A phenylalanine on a loop of the target, a DUF1798 family protein from Bacillaceae, marks the spot where two helices of a 72-residue minibinder meet its surface. Hydrophobic side chains lie around it, bordered by acidic and basic ones. Every structure and every effect on binding described here is inferred by computation, and none has been measured.

Target sequence: MHGNHRLKELTELMLHYSGFIMNRFEQAKGTGEKGDFFEEVKPFADEVRVRAGEWKAETLVWLEQNPQRNLHPKQIDATADNIEMVSIQAFFPETSRKRFMGHIQSIDYVLQSLLDLIKK

Starting binder sequence: MSAIEELLDIASEVLQRAWDNPEVARKLNSLMDRVSEGPTREDVEELIDLIAEFGLGDEARKVAEQILDELD

This is the structural model for those sequences.
């Protein structure tokens, strides 16, 4: 067993959230109806915040021990902040599609890059 | 994108910034609902003021300028 097992699981979880977030956003855009704040938005955003915080902490420790040329701590900070933001915005049909998609693409890039590095 | 939609887009970003304060987040969400269903001057101004507490007040007022003029 590698010492990276927890980080791999957290990174895969973040990718799962990103996929759910994208699908939920398309649902909100399609129906025009926002998510219920107490039944949907808050429970989900709270969960994402906790797990993104754990992912960020584990990733920053790993990067300190495994410096990468093309993956920097500031990208990790930004990814955690952005997945928290999009986890809320996904439930609001008024959210800008262009900005939302840009955040999702950036999040997925960082998460997949990290996953590839820790699988080696 | 309409001025109302732009204002609500800004509000959704502020909602993330306000997430650690449940009373503020609930108030912000309630104002967003009311503005979305039918803006009043009072609700739009209150929404802008709340957004301003998180540093986006100038942007919100610029977007809302036309909305407020039409509500007179």
């Amino acid at each position: 067993m590698h010492g990276n097992h927890r980080l791999k699981e957290l990174t895969e979880l973040m990718l799962h959230y990103s996929g759910f977030i994208m699908n939920r956003f398309e649902q909100a855009k399609g129906t025009g109806e926002k998510g219920d704040f107490f039944e949907e938005v808050k429970p989900f955003a709270d969960e994402v915040r906790v797990r993104a915080g754990e992912w960020k902490a584990e990733t920053l420790v790993w990067l300190e021990q495994n410096p990468q040329r093309n993956l920097h701590p500031k990208q990790i900070d930004a990814t955690a902040d952005n997945i928290e933001m999009v986890s809320i915005q996904a439930f609001f049909p008024e959210t800008s599609r262009k900005r939302f998609m840009g955040h999702i693409q950036s999040i997925d890039y960082v998460l997949q890059s990290l996953l590839d590095l820790i699988k080696k | 994108m309409s001025a109302i939609e732009e204002l609500l887009d800004i509000a959704s970003e502020v909602l993330q910034r306000a997430w650690d304060n449940p009373e503020v987040a609930r108030k912000l969400n309630s104002l967003m609902d009311r503005v979305s269903e039918g803006p009043t001057r009072e609700d739009v101004e209150e929404l802008i003021d709340l957004i301003a507490e998180f540093g986006l007040g100038d942007e919100a007022r610029k977007v809302a300028e036309q909305i407020l003029d039409e509500l007179d």

That phenylalanine is target F37. On the binder's first helix, L15, Q16 and W19 cover a patch that includes target F37, M85, I88 and F92, while D9 and D20 form salt bridges with target R99 and R49, respectively. The second helix meets the target's loops through R26, N29, M32 and D33. Each round makes one swap in the binder and compares it with the parent sequence, the best design so far.

## Round 1: L8→I

Provided L8→I is present, the binder's hold on the target is predicted to stay about the same. Leucine and isoleucine both rest against target E94 from the first helix, and binder S36 now touches that glutamate too. The two side chains match in size and hydrophobicity, which may explain the tie. The parent sequence keeps its leucine.

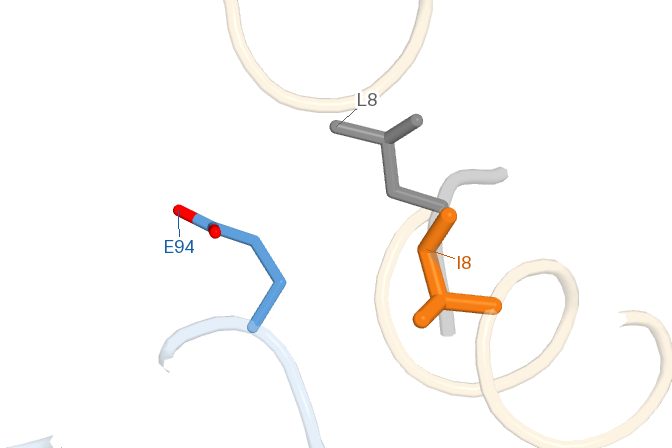
L8→I beside target E94, with the old side chain in gray, the new one in orange and the target residue in blue. Dashes in these pictures mark polar contacts in a single prediction; some don't hold up in repeat predictions, and the text doesn't count them.

## Round 2: W19→Q

If W19→Q is made, the binder is expected to bind the target worse. At the end of the first helix, tryptophan lies against target F37, V41, K42, A45 and I88 and donates a hydrogen bond to D46. The glutamine variant cannot be placed reliably. An amide can form hydrogen bonds but probably cannot replace the broad ring, and W19 stays.

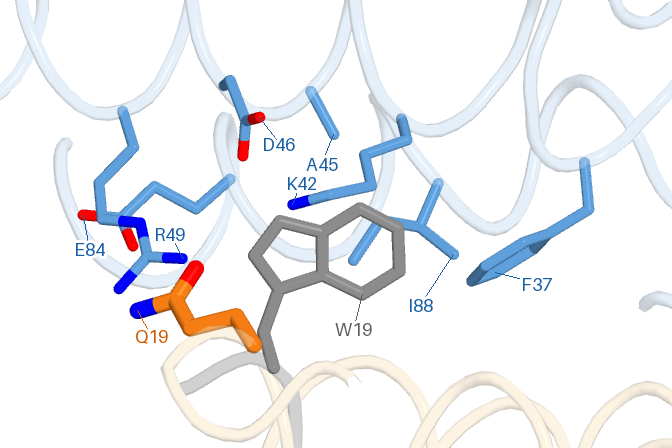
W19→Q, laid onto the parent's pose, among target F37, K42, A45, D46 and I88.

## Round 3: W19→R

The W19→R mutant shows diminished target binding in the prediction and is set aside. Arginine could in principle pair with target D46, the tryptophan's hydrogen-bond partner, but no dependable arrangement of the complex emerges. A flexible, charged chain is likely a poor substitute for an indole against target F37 and I88.

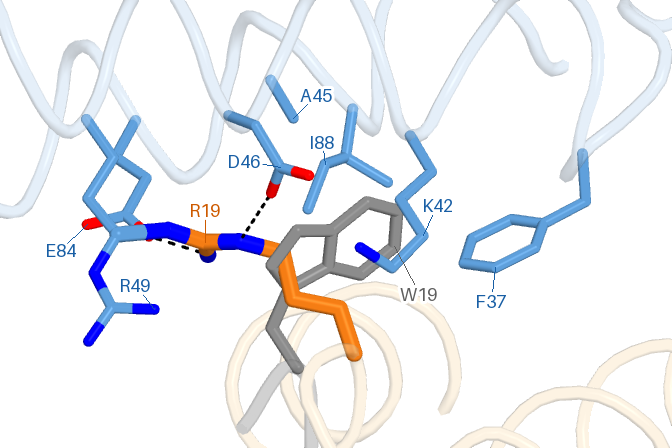
W19→R with target F37, D46, R49, E84 and I88.

## Round 4: L8→N

With L8→N, the binder is expected to bind less tightly, so leucine remains. The parent's L8 leans on target E94, whereas the variant's position on the target is uncertain. Glutamate has a hydrocarbon stem beneath its charge, and a short, polar asparagine may cover it less well.

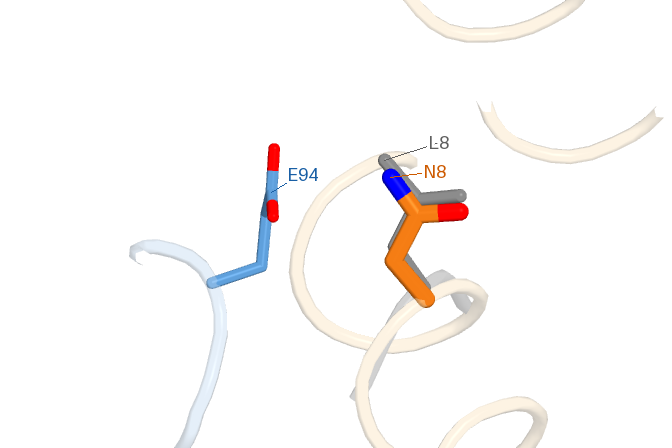
L8→N, laid onto the parent's pose, next to target E94.

## Round 5: A25→V

The A25→V variant is a weaker predicted binder than the parent sequence and is dropped. Alanine on the second helix only grazes target F37. Valine's branched side chain might crowd that ring, and it is also less at home in a helix, but the variant's binding geometry is too uncertain to confirm either cause.

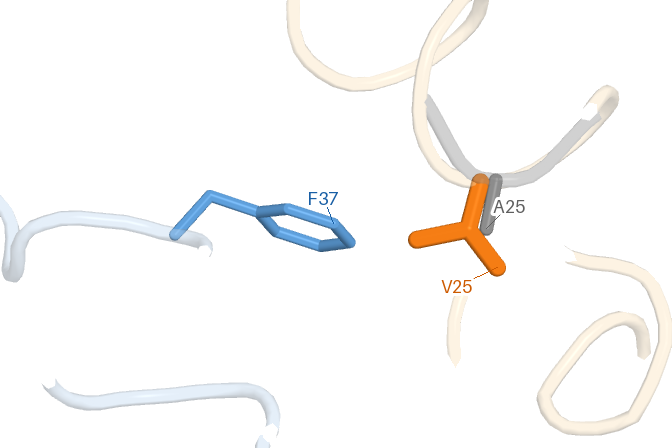
A25→V, laid onto the parent's pose, next to target F37.

## Round 6: P22→D

Provided P22→D is present, the binder's modelled hold on the target tightens. Proline, at the start of the second helix, has no lasting contact with the target, while aspartate forms a salt bridge with target K42. Binder E5 also comes to rest on target E94. The new charge pair is the likeliest source of the gain, and aspartate generally suits a helix's first turn. D22 joins the parent sequence.

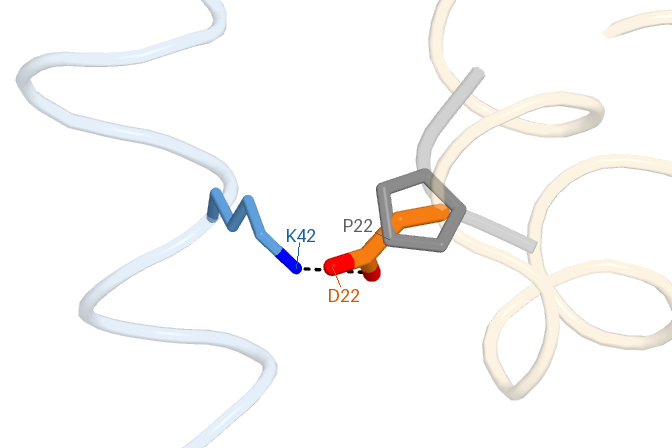
P22→D with target K42.

## Round 7: Q16→R

If Q16→R is made, the binder is predicted to bind far worse. Glutamine on the first helix sits against target M85 and I88, and the arginine variant finds no convincing fit. A positive charge may be hard to accommodate over this hydrophobic patch, with target R49 nearby. The swap is discarded.

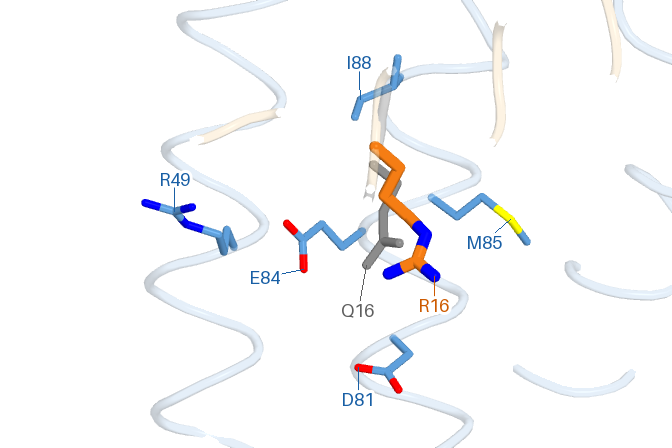
Q16→R among target R49, D81, E84, M85 and I88.

## Round 8: W19→R alongside D22

Made in the parent that now carries D22, W19→R again diminishes computed binding. Arginine keeps contact with target F37, A45 and I88 and forms salt bridges with D46 and E84, but it sits close to the positive R49. Binder D20 also approaches the like-charged target D46. Along the helix, binder S12, E13 and L15 lose their respective contacts with target Q89, M85 and I88. These costs appear to outweigh the salt bridges, and tryptophan is retained.

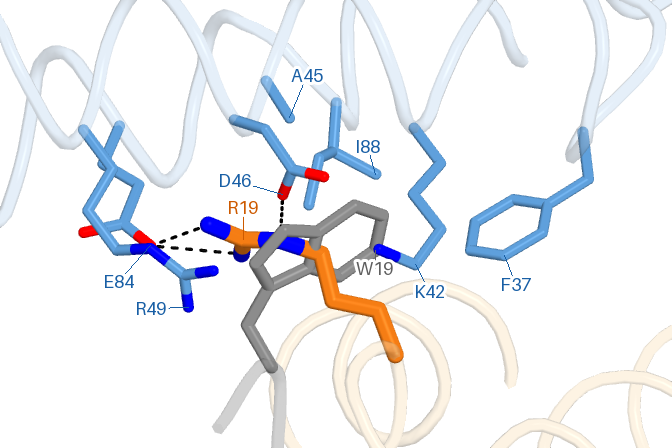
W19→R among target F37, A45, D46, R49, E84 and I88.

## Round 9: D22→E

With D22→E, the binder is expected to bind much less tightly. Aspartate pairs with target K42, but the glutamate variant has no trustworthy placement, so contacts cannot explain the size of the drop. Since the charge is unchanged, side-chain length or fit at the helix start probably matters. D22 stays.

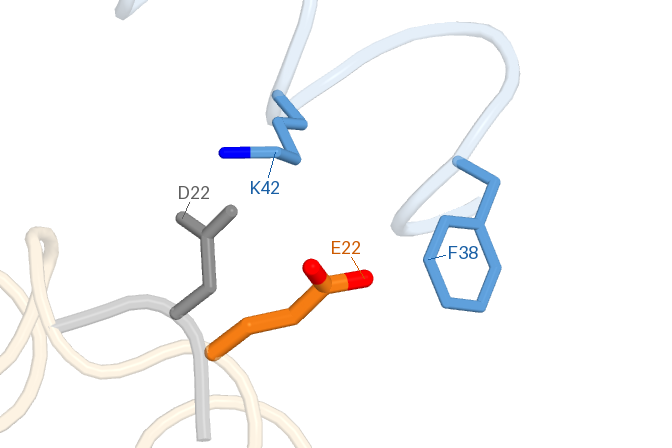
D22→E with target F38 and K42.

## Round 10: L8→I alongside D22

The L8→I variant is now a stronger predicted binder than the parent sequence, and I8 is carried forward. Both side chains lie against target E94, so the contacts do not account for the gain. The same swap is neutral in round 1, before D22 arrives, which suggests that a swap's value can depend on the rest of the sequence.

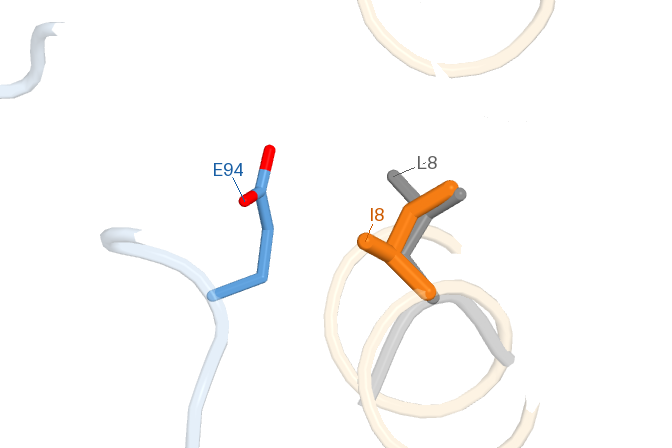
L8→I with target E94.

## Round 11: N29→D

Provided N29→D is present, the binder's hold is predicted to loosen. Asparagine on the second helix lies against target F37; aspartate keeps that contact and adds a salt bridge with target K34. Stripping water from a carboxylate beside an aromatic ring may cost more than the charge pair returns. The parent keeps N29.

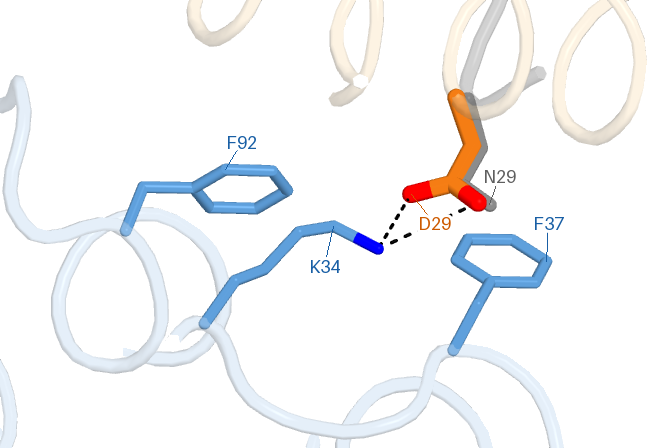
N29→D with target K34, F37 and F92.

## Round 12: Q16→F

If Q16→F is made, the binder is expected to bind the target better. Phenylalanine preserves glutamine's contacts with target M85 and I88 and extends to D81 and E84, while binder W19 regains contact with target V41. A flat, uncharged ring plausibly covers the hydrophobic side chains and the stems of the acidic ones together. F16 enters the parent sequence.

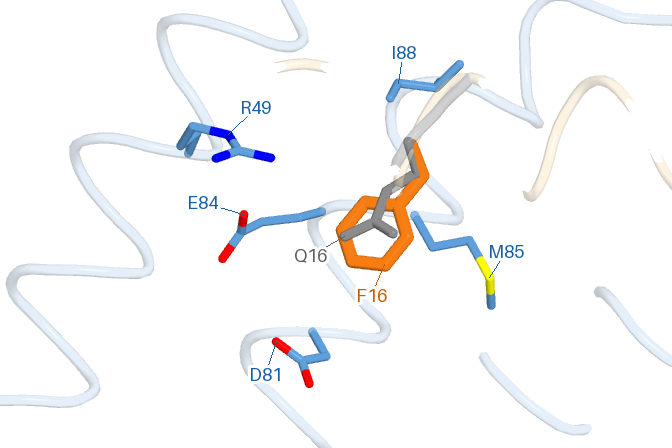
Q16→F among target D81, E84, M85 and I88.

## Round 13: D9→L

The D9→L mutant has sharply diminished predicted binding and is not kept. Aspartate on the first helix touches target T95 and forms a salt bridge with R99. Leucine merely brushes target E94, T95 and S96, and binder S36 loses its hydrogen bond to E94. The swap seems to give up a useful charge pair with almost no packing in exchange.

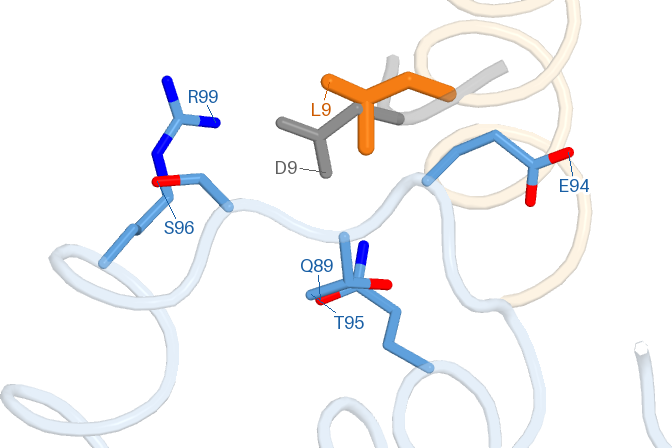
D9→L with target E94, T95, S96 and R99.

## Round 14: K27→R

With K27→R, the binder is expected to bind about as tightly. Neither side chain makes sustained contact with the target from this position on the second helix, and the charge is conserved, so the interface probably feels little difference. Lysine remains.

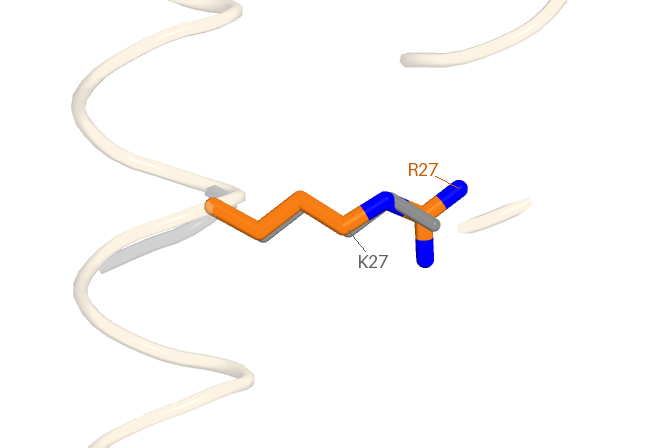
K27→R, with no target residue near enough to be drawn.

## Round 15: W19→E

The W19→E variant is modelled as a far weaker binder than the parent sequence. Tryptophan's packing against target F37, V41, K42, A45, R49 and I88 disappears, along with its hydrogen bond to D46, and glutamate lands near the negative target E84. Binder A25 gains contact with target F37, apparently too little to offset an emptied pocket and charge repulsion. W19 is kept.

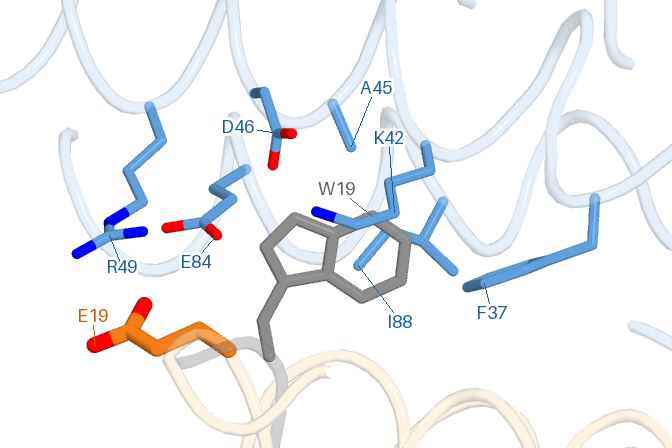
W19→E among target F37, D46, R49, E84 and I88.

## Round 16: I8→N

Provided I8→N is present, the binder's computed hold loosens. Asparagine still touches target E94, but other contacts shift. Binder D9 leaves target T95 for S96, hydrogen bonding to its backbone, and binder E5 gains a salt bridge with target K29, while binder W19 loses target V41. Together with round 4, this suggests that position 8 benefits from a hydrophobic side chain. I8 stays.

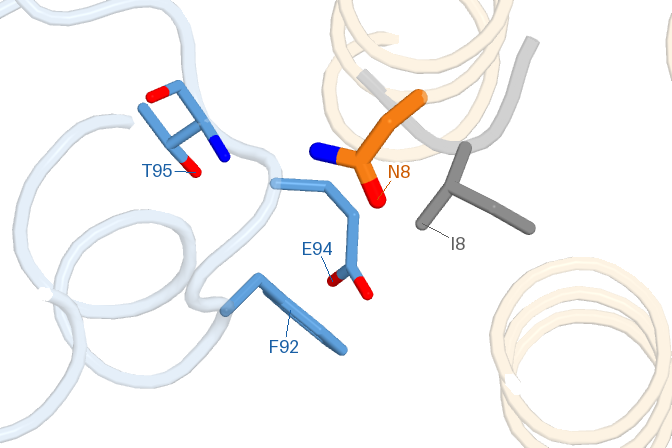
I8→N with target F92, E94 and T95.

## Round 17: N29→L

If N29→L is made, the binder is predicted to bind far worse. In the current parent, asparagine hydrogen bonds to target K34 as well as lying against F37. The leucine variant cannot be positioned with confidence, and its side chain could not make that bond. With aspartate also unfavorable, the position seems to prefer a polar but neutral group, and N29 remains.

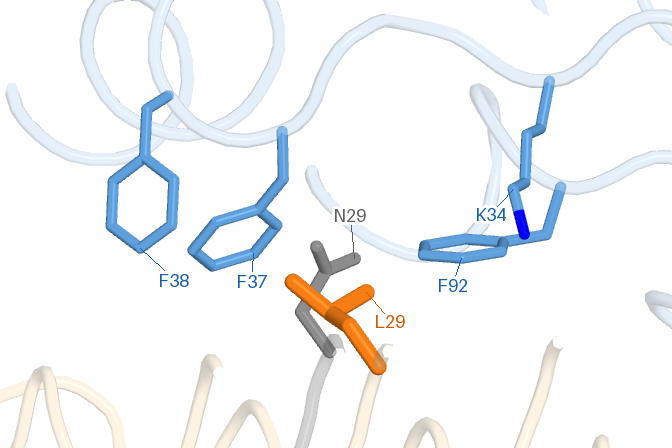
N29→L with target K34, F37, F38 and F92.

## Round 18: I4→V

In the I4→V mutant, predicted target binding is preserved. Neither residue, early in the first helix, engages the target consistently, so trimming one carbon presumably leaves the interface undisturbed. The parent sequence keeps I4.

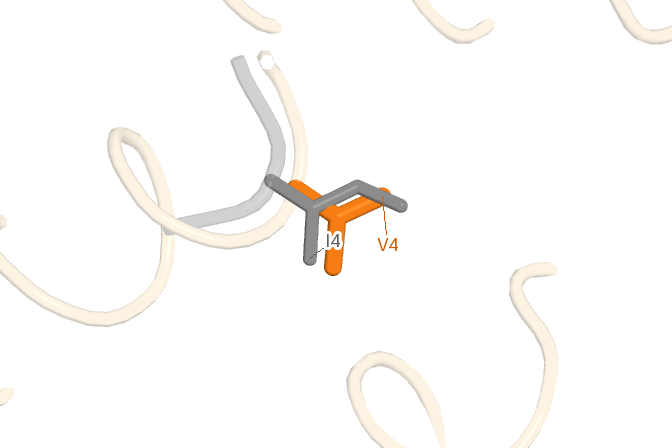
I4→V, with no target residue near enough to be drawn.

## Round 19: S12→W

With S12→W, the binder is expected to bind much less tightly. Serine, midway along the first helix, hydrogen bonds to target Q89, and the tryptophan variant settles into no clear binding mode. The bulky ring probably sacrifices that bond and pushes the helix away from the target. S12 is retained.

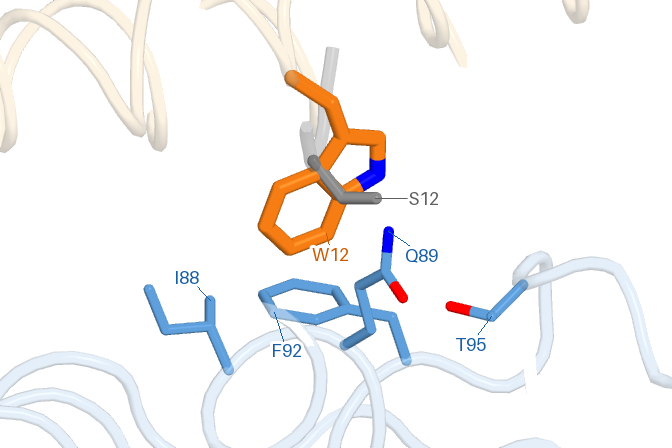
S12→W among target I88, Q89, F92 and T95.

## The resulting design

The best design overall carries P22→D, L8→I and Q16→F. It is predicted to bind far better than the starting binder, and its interface is modelled with confidence.

Final binder sequence: MSAIEELIDIASEVLFRAWDNDEVARKLNSLMDRVSEGPTREDVEELIDLIAEFGLGDEARKVAEQILDELD

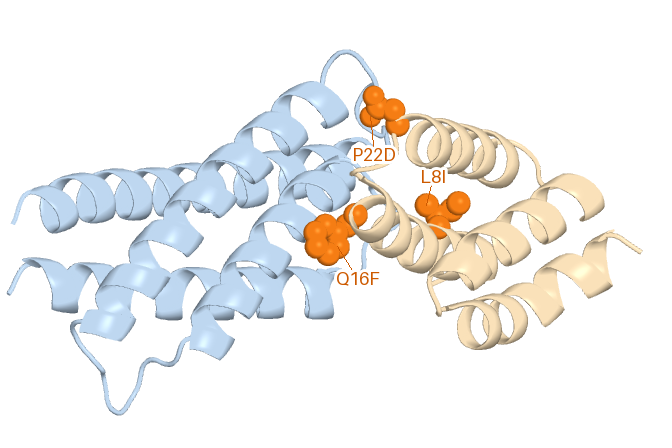
The whole final complex, with the target in pale blue, the binder in pale orange and the side chains that differ from the start as orange spheres.

## What this target wants from a binder

The predictions favor an aromatic center on the binder's first helix. W19 occupies the pocket around target F37, A45 and I88 while hydrogen bonding to D46, and glutamine, arginine and glutamate all fall short of it. Beside it, F16 spreads over target M85 and I88, and L15 reaches target F92. Further along, the preferences are a small hydrogen-bonding serine at position 12, facing target Q89, and an aliphatic residue at position 8 against target E94, with isoleucine ahead once D22 is present.

Around that center, the predictions favor acidic side chains opposite the target's basic ones. Binder D9 pairs with target R99, and binder D22 with target K42, where glutamate is no substitute. Binder D20 and D33 likewise pair with target R49 and K34, though no swap tests them. Position 29 is best served by a neutral asparagine between target K34 and F37.

The changes to avoid, by the same predictions, are a charge at position 19, arginine at 16, asparagine at 8, added bulk at 12 or 25, and leucine in place of the polar residues at 9 and 29. A new salt bridge does not guarantee a gain, as R19 and D29 show, and conservative swaps away from the interface, at 4 and 27, leave expected binding about where it is.